Substitutions in an antibody Fv modelled against a RelE/ParE family toxin

Target sequence: MLKVYLSPLAEKKLSLLLEFIEQQWAKKERDEFLQKVLNAFKRVATHPESCPKSDTFPNLFKCVVSKQTSFFYRFNSEELEIITVFDNRQDPHKIDSDIKKYFSQ

Starting Fv, heavy and light chains: VH: QVQLVQSGAEVKKPGASVKLSCKASGFTFNRYSISWVRQAPGQGLEWMGEIELKDGETNYAQKFQGRVTITADTSTSTAYMELSSLRSEDTAVYYCARIPYLRLDFSGDSSEDGQDSWGQGTLVTVSS VL: DIQMTQSPSSLSASVGDKVTITCHASQGVSIFLAWYQQKPGKAPKPLIYANSNLQSGVPSRFSGGGSGADYTLTISSLQPEDFATYYCQQRLSSTRTFGQGTKVEIK

Folding the sequences together gives this model.
Amino acid sequence: MLKVYLSPLAEKKLSLLLEFIEQQWAKKERDEFLQKVLNAFKRVATHPESCPKSDTFPNLFKCVVSKQTSFFYRFNSEELEIITVFDNRQDPHKIDSDIKKYFSQ
Amino acid sequence: QVQLVQSGAEVKKPGASVKLSCKASGFTFNRYSISWVRQAPGQGLEWMGEIELKDGETNYAQKFQGRVTITADTSTSTAYMELSSLRSEDTAVYYCARIPYLRLDFSGDSSEDGQDSWGQGTLVTVSS
Amino acid sequence: DIQMTQSPSSLSASVGDKVTITCHASQGVSIFLAWYQQKPGKAPKPLIYANSNLQSGVPSRFSGGGSGADYTLTISSLQPEDFATYYCQQRLSSTRTFGQGTKVEIK
Repeated sequence: MLKVYLSPLAEKKLSLLLEFIEQQWAKKERDEFLQKVLNAFKRVATHPESCPKSDTFPNLFKCVVSKQTSFFYRFNSEELEIITVFDNRQDPHKIDSDIKKYFSQ
Repeated sequence: QVQLVQSGAEVKKPGASVKLSCKASGFTFNRYSISWVRQAPGQGLEWMGEIELKDGETNYAQKFQGRVTITADTSTSTAYMELSSLRSEDTAVYYCARIPYLRLDFSGDSSEDGQDSWGQGTLVTVSS
Repeated sequence: DIQMTQSPSSLSASVGDKVTITCHASQGVSIFLAWYQQKPGKAPKPLIYANSNLQSGVPSRFSGGGSGADYTLTISSLQPEDFATYYCQQRLSSTRTFGQGTKVEIK
């Protein structure tokens, strides 16, 4: 099982999603969403090749958590980094732009 | 282990600014942020802000927004915190800490690199 | 900001006692929680990361747990070196916050 690190970009995006969900619904829905995301992180930590590679970013993998939520990650033999977490209905160009900026730095 | 060595104690008058430094020896290429945390005499820990070393992005506690500036110079492995418009209630010990990216260790293994490292603290006294 | 409220604010205990400290979050923080130990005149020492993981070199008598909005630090058998102040910190939001601290004193 690989050690999982949450990038600053992913941390920020997850925090914003949690805040949005709690405002739109309630604390219970927020907590259930967070648990679902963390379970998906645990799954890829155990089976890092279980999600398909990204067509746009060949060194990244894309995992679908739910109809609404996905994340990008990368890994090596020791660790796995969660790059970003996003709502599937977001503008794909914005998601791609955030990832490009993260790696250009 | 990484050591963080902070600059020496400061005595300031109200209205002045202070700029503290925090030098990491044994700095690694692992992904980290530098946080600044203060503690007034007899009080608890208060998070002030942090800088992400990858891109220089900062986050500040709302209480300090507009008065605090955190910077880093990766070529010297040194972070800085400047607090302006000092008041007597800013009298505190100021700590820096090197924080790894948030770890999600589902295996329970605690033996790896990527632990918090804290400086020794710097006393700043603000008095007239 | 996510507010963290510790209880109790202080406690007295004897060597060998089981001690439980609670941290209540205004919003659930799940695994984005850390615990620190601080002795007078010293920097905080990290104890627990990700709610339940021991930092390197921390004795196994320390454990972290909890879920929802309520998190606990437990010392299964208090030792003389454990008399200190303990802080929780949430790391879910970008504005990290500490609890107000719990002082553990010798009875």

The target was a type II toxin-antitoxin system toxin of the RelE/ParE family, or possibly one domain of it, from the Bacteroidota/Chlorobiota group. Residues were numbered sequentially along each chain, not by an antibody scheme. All structures and binding effects below came from computation, and none from measurement.

The site spanned the target's N-terminal strand, nearby helices and C-terminal tail. CDR-H3 ran alongside the strand, with heavy-chain L102 and L104 hydrogen-bonded, backbone to backbone, to target L6 and V4. Heavy-chain F106 lay against target M1, V4, F41 and K42, while CDR-H2 reached target P8, K12 and the tail. The light chain covered target L14, L18, L34 and L38 and formed a salt bridge with target E11. Each step was compared with the template, meaning the best design up to that point.

Step 1. Heavy-chain R103P altered a CDR-H3 residue that rested against target Y5. There was reason to expect that it would make binding weaker, and it was dropped. Proline still touched Y5, and heavy-chain S111 gained a hydrogen bond to target K3, but heavy-chain E57 lost its salt bridge with target K12. Proline has no amide hydrogen and restricts the backbone, which may have suited this strand-pairing segment poorly.

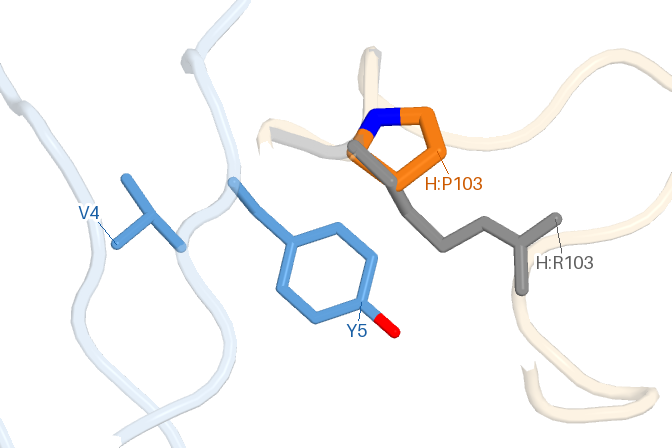
Heavy-chain R103P beside target V4 and Y5, with the old side chain in gray, the new one in orange and target residues in blue. The close-ups each come from a single predicted structure, whose polar contacts are dashed; the description keeps to bonds found in a majority of the models.

Step 2. Heavy-chain L102F replaced the CDR-H3 leucine that met target L6 through both its side chain and a backbone hydrogen bond. For binding to the target, it was predicted to be inconsequential, so the template stood. Phenylalanine kept both interactions, while heavy-chain F106 lost touch with target M1. In this setting the ring apparently did much the same job as leucine.

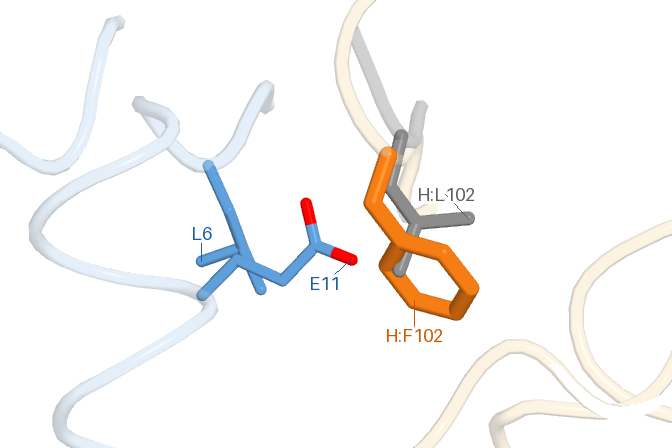
Heavy-chain L102F with target L6 and E11.

Step 3. Light-chain S93T changed a CDR-L3 serine that only grazed target S15. Should it be made, the prediction ran, recognition of the target would continue essentially unaltered, and it was not kept. Threonine was just as marginal a neighbour to S15, so its extra methyl group probably found little to bury.

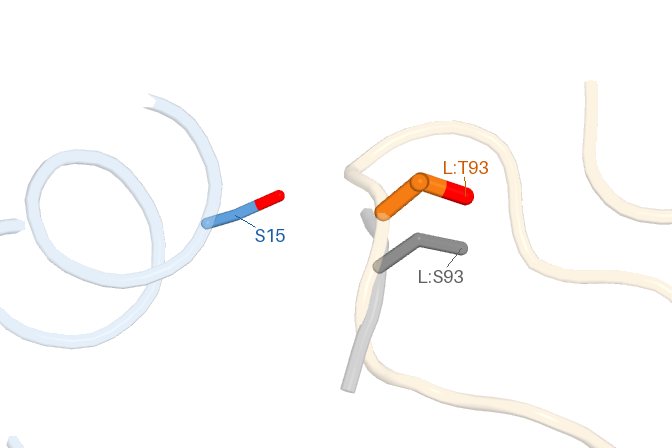
Light-chain S93T with target S15.

Step 4. Heavy-chain E112L replaced a CDR-H3 glutamate that had no persistent contact with the target. It left the Fv a weaker binder in the prediction and was discarded. Leucine made no lasting contact either, so the contacts did not explain the result. Exchanging a charge for a hydrophobic group may have disturbed the loop indirectly.

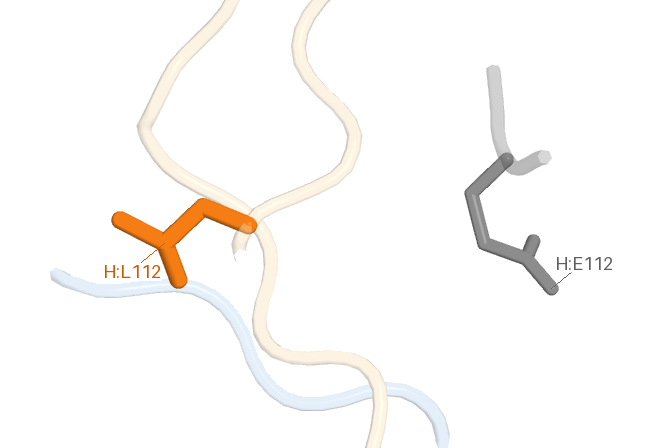
Heavy-chain E112L, with the old binder overlaid on the new pose and no target residue near enough to draw.

Step 5. Heavy-chain E112D shortened the same non-contacting glutamate. For this variant, predicted binding persisted about unchanged, and the template was retained. Aspartate also formed no stable contact. Together with step 4, this suggested that acidic or polar character mattered more here than length.

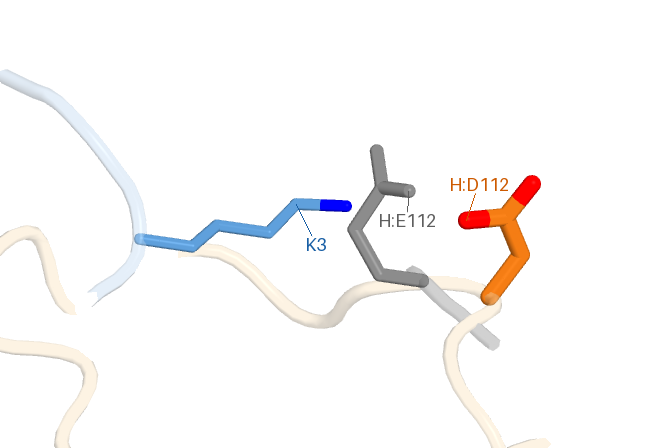
Heavy-chain E112D with target K3.

Step 6. Heavy-chain E52Q removed the charge from a CDR-H2 residue lying against target P8. There was reason to expect binding to be neither stronger nor weaker, and it was not adopted. Glutamine stayed against P8. Heavy-chain E57 added a salt bridge with target K101, while light-chain S30 and F32 drew away from target L34 and L14, respectively. Contact with a proline ring presumably depended on shape, which glutamine preserved, more than on charge.

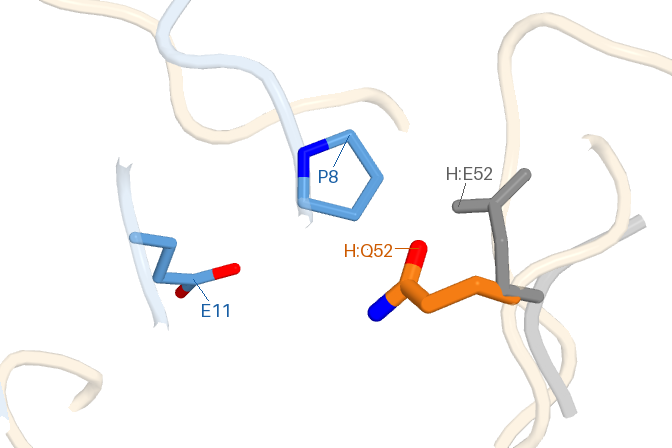
Heavy-chain E52Q with target P8 and E11.

Step 7. Heavy-chain Y101F took the hydroxyl off a CDR-H3 ring that covered target Y5, S7 and P8. Its computed effect on binding was negligible, and the template stayed. Phenylalanine covered the same residues, and heavy-chain L102 picked up contact with target E11. The hydroxyl therefore seemed dispensable.

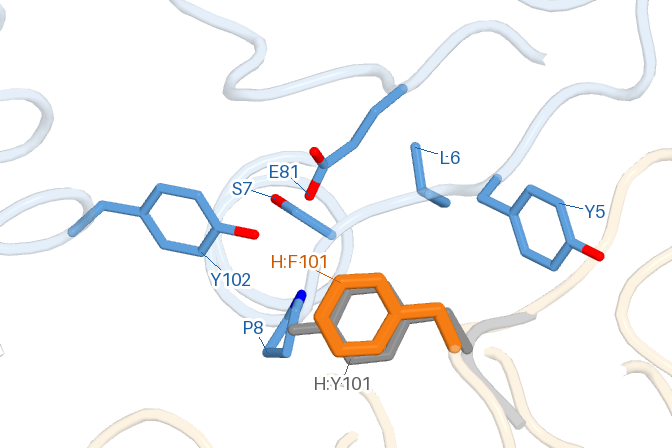
Heavy-chain Y101F among target Y5, L6, S7, P8, E81 and Y102.

Step 8. Heavy-chain Y101K put a flexible cation in place of that ring over target Y5, S7 and P8. With this substitution, recognition of the target was expected to deteriorate, and it was set aside. Lysine kept Y5 and formed a salt bridge with target E81, but gave up S7 and P8. Heavy-chain R31 lost its salt bridge with target E79, and heavy-chain R103 sat near the like-charged target K3. Heavy-chain K54 gained a hydrogen bond to the backbone of target Y102, and heavy-chain L102 touched target E11. The new ion pair apparently could not replace a flat ring against S7 and P8.

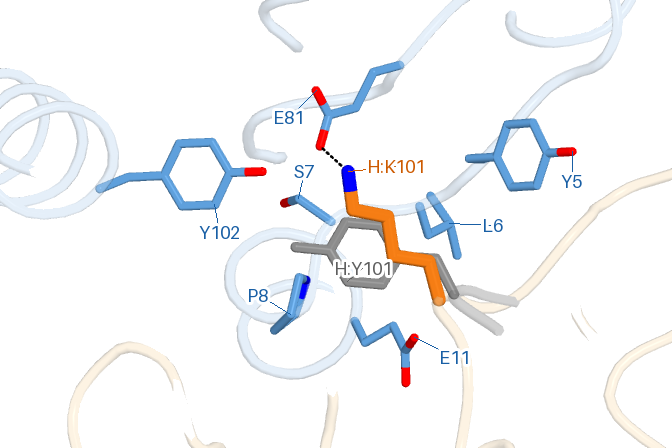
Heavy-chain Y101K among target Y5, S7, P8, E11 and E81.

Step 9. Heavy-chain K54R changed a CDR-H2 lysine that leaned on target Y102 and hydrogen-bonded to the backbone of target Q105. It left the Fv an equally good binder in the model and was not carried forward. Arginine touched both residues and bonded to the Y102 backbone instead. Heavy-chain R103 came close to target K3, heavy-chain F106 lost target M1, and light-chain F32 lost target L14. Either long, basic side chain seemed able to serve the tail.

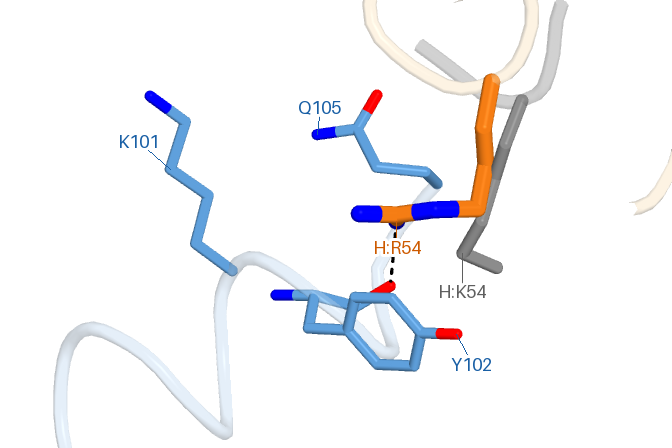
Heavy-chain K54R with target K101, Y102 and Q105.

Step 10. Heavy-chain Y101W enlarged the ring that lay over target Y5, S7 and P8. For this variant, predicted binding improved, and it became the template. Tryptophan held S7 and P8 but no longer touched Y5. Heavy-chain K54 gained a hydrogen bond to the backbone of target Y102, and heavy-chain R103 came against target K3 despite their like charges. Since phenylalanine had matched tyrosine and lysine had fallen short, the likeliest reading was that this patch favored an aromatic face, with the broad indole fitting best.

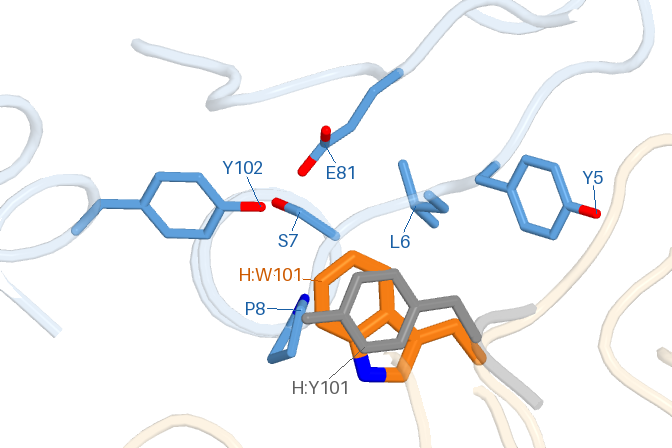
Heavy-chain Y101W among target Y5, L6, S7, P8, E81 and Y102.

Step 11. Light-chain S94I replaced a CDR-L3 serine that scarcely reached target S15. There was reason to expect stronger binding, and it joined heavy-chain Y101W in the template. Isoleucine settled against target K12. Light-chain Q27 exchanged contact with target E22 for a hydrogen bond to target R30, and light-chain F32 regained target L38. Light-chain S30 lost target L34, and the backbone of light-chain L92 lost a hydrogen bond to S15. Lysine's long aliphatic stem offers a nonpolar surface, which isoleucine probably covered where serine could not.

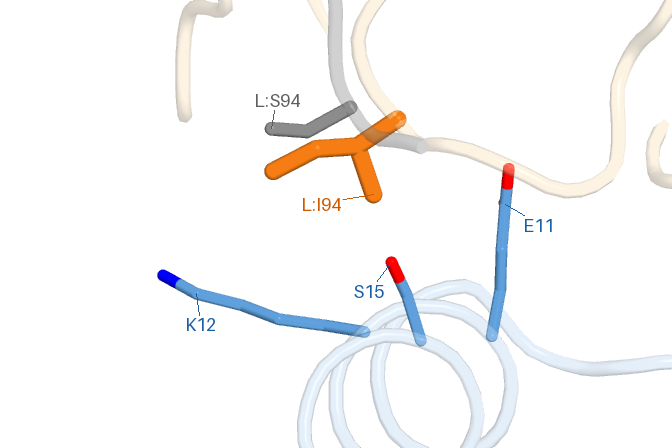
Light-chain S94I with target E11, K12 and S15.

Step 12. Heavy-chain R103V placed a short, branched residue where arginine rested on target Y5. For binding to the target, it was computed to make little difference, and arginine stayed. Valine touched both target K3 and Y5. The positive charge thus seemed unnecessary. Although the template had changed since step 1, this supported the idea that proline's drawback lay in its backbone, since valine fits readily into extended strands.

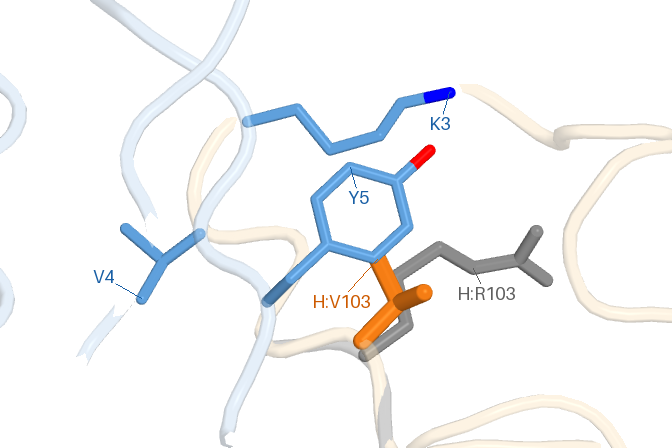
Heavy-chain R103V with target K3, V4 and Y5.

Step 13. Heavy-chain D55T changed a CDR-H2 aspartate that abutted target Q105. Were it made, recognition of the target was predicted to carry on much as before, so the template was unchanged. Threonine kept the Q105 contact, suggesting that this edge of the site did not need an acid.

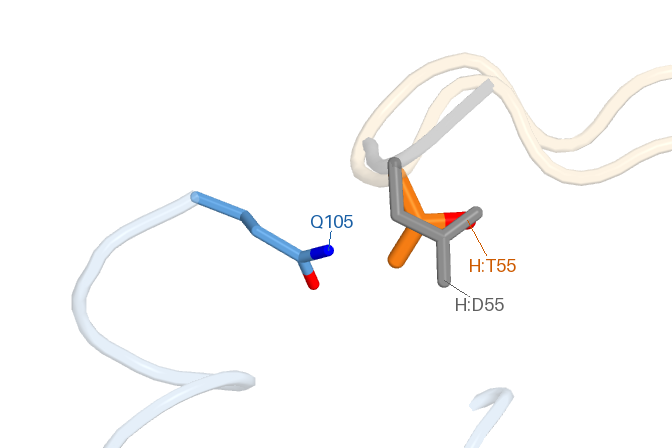
Heavy-chain D55T with target Q105.

Step 14. Heavy-chain D113E lengthened a CDR-H3 aspartate that made no lasting contact with the target. It left the Fv about as good a binder by prediction and was not kept. Glutamate formed a salt bridge with target K3 and a hydrogen bond to target Y5, and light-chain Q27 regained target E22. However, the new carboxylate also approached target E79. That repulsion, and the cost of stripping water from charged groups, may have cancelled the gains.

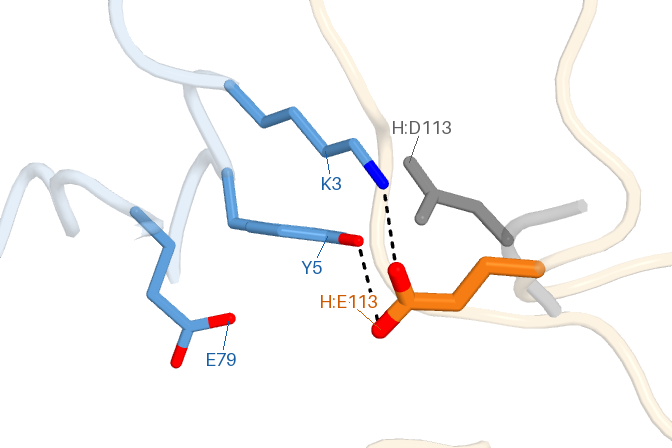
Heavy-chain D113E with target K3, Y5 and E79.

Step 15. Heavy-chain L102F was tried on the template carrying heavy-chain Y101W and light-chain S94I. Here the leucine touched target L6 and E11 and kept its backbone hydrogen bond with L6. For this variant, modelled binding improved, and it became the template. Phenylalanine retained the backbone bond but showed no steady side-chain contact, while light-chain S30 returned to target L34. These contacts did not account for the gain. The contrast with step 2 suggested a dependence on context, perhaps the adjacent tryptophan, though no variant separated its influence from that of light-chain I94.

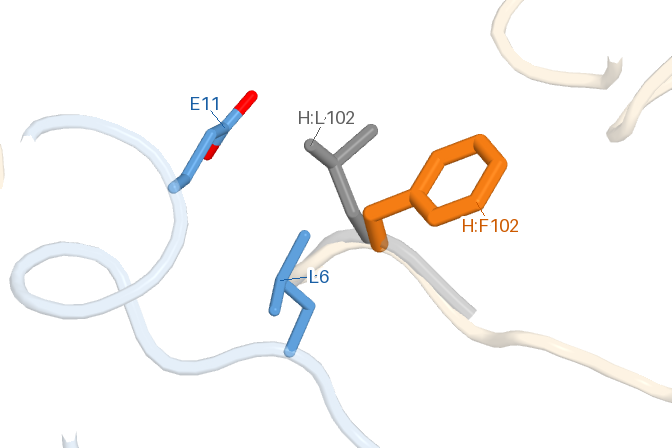
Heavy-chain L102F with target L6 and E11.

Step 16. Heavy-chain K54R was revisited, with the lysine now lying against target Y102 and hydrogen-bonded to the backbones of target Y102 and Q105. There was reason to expect no real change in binding, and lysine was retained. Arginine kept the Y102 interactions but lost the bond to Q105, which heavy-chain D55 now touched. As in step 9, the two basic residues appeared interchangeable.

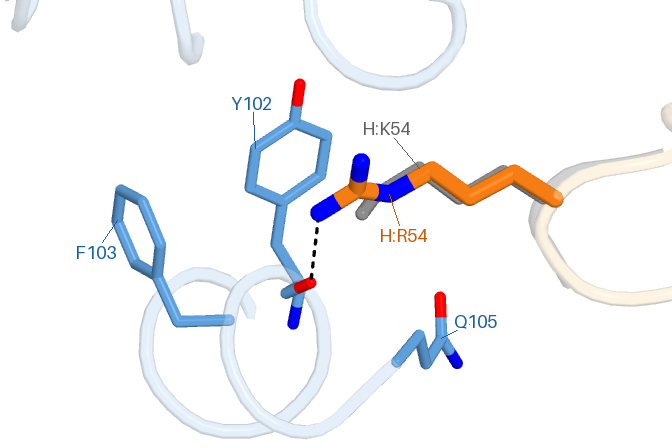
Heavy-chain K54R with target Y102, F103 and Q105.

Step 17. Light-chain F32Y added a hydroxyl to a CDR-L1 ring nestled against target L6 and L38. For binding to the target, it was predicted to be harmful, and it was rejected. Tyrosine kept L6 but lost L38, and light-chain I94 parted from target K12. A polar group probably fitted badly among the target's leucines and shifted the light chain.

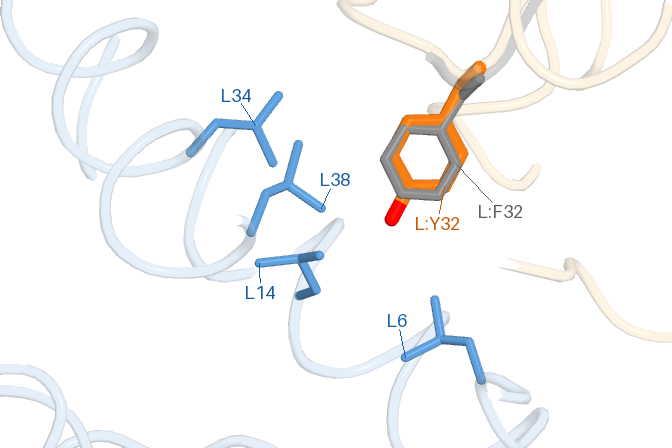
Light-chain F32Y among target L6, L14, L34 and L38.

The best design overall came from step 15 and carried heavy-chain Y101W and L102F with light-chain S94I. It was predicted to bind far better than the starting Fv, and its interface was modelled with confidence.

Final Fv: VH: QVQLVQSGAEVKKPGASVKLSCKASGFTFNRYSISWVRQAPGQGLEWMGEIELKDGETNYAQKFQGRVTITADTSTSTAYMELSSLRSEDTAVYYCARIPWFRLDFSGDSSEDGQDSWGQGTLVTVSS VL: DIQMTQSPSSLSASVGDKVTITCHASQGVSIFLAWYQQKPGKAPKPLIYANSNLQSGVPSRFSGGGSGADYTLTISSLQPEDFATYYCQQRLSITRTFGQGTKVEIK

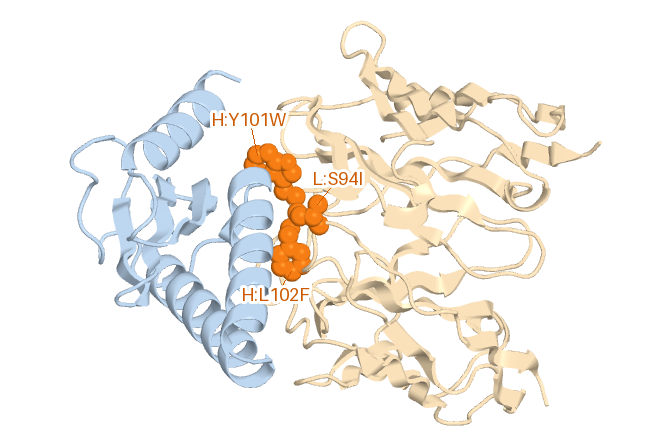
The whole final complex, with the target in pale blue, the binder in pale orange and the side chains that differ from the start as orange spheres.

The predictions favored a CDR-H3 paired with the target's N-terminal strand, through backbone hydrogen bonds from heavy-chain 102 and 104 to target L6 and V4. Heavy-chain 101 did best with a large aromatic, and in the final model its tryptophan lay against target S7, P8 and E81. Phenylalanine was preferred at heavy-chain 102, but only in the later template. On the light chain, the models favored a nonpolar side chain at 94 against target K12 and an unhydroxylated ring at 32 against target L6 and L38.

Other contacts in the final model were never tested by substitution. Heavy-chain L104 and F106 covered target V4 and F41, and light-chain I31 and L92 met target L38, L18 and L34. Salt bridges linked heavy-chain R31 to target E79, heavy-chain E57 to target K12 and K101, and light-chain R91 and R96 to target E11.

The modest substitutions tried at heavy-chain 52, 54, 55 and 113 and light-chain 93 were tolerated without predicted benefit, even when they added a salt bridge. The predictions argued against proline at heavy-chain 103, lysine at heavy-chain 101, leucine in place of the acid at heavy-chain 112, and tyrosine at light-chain 32.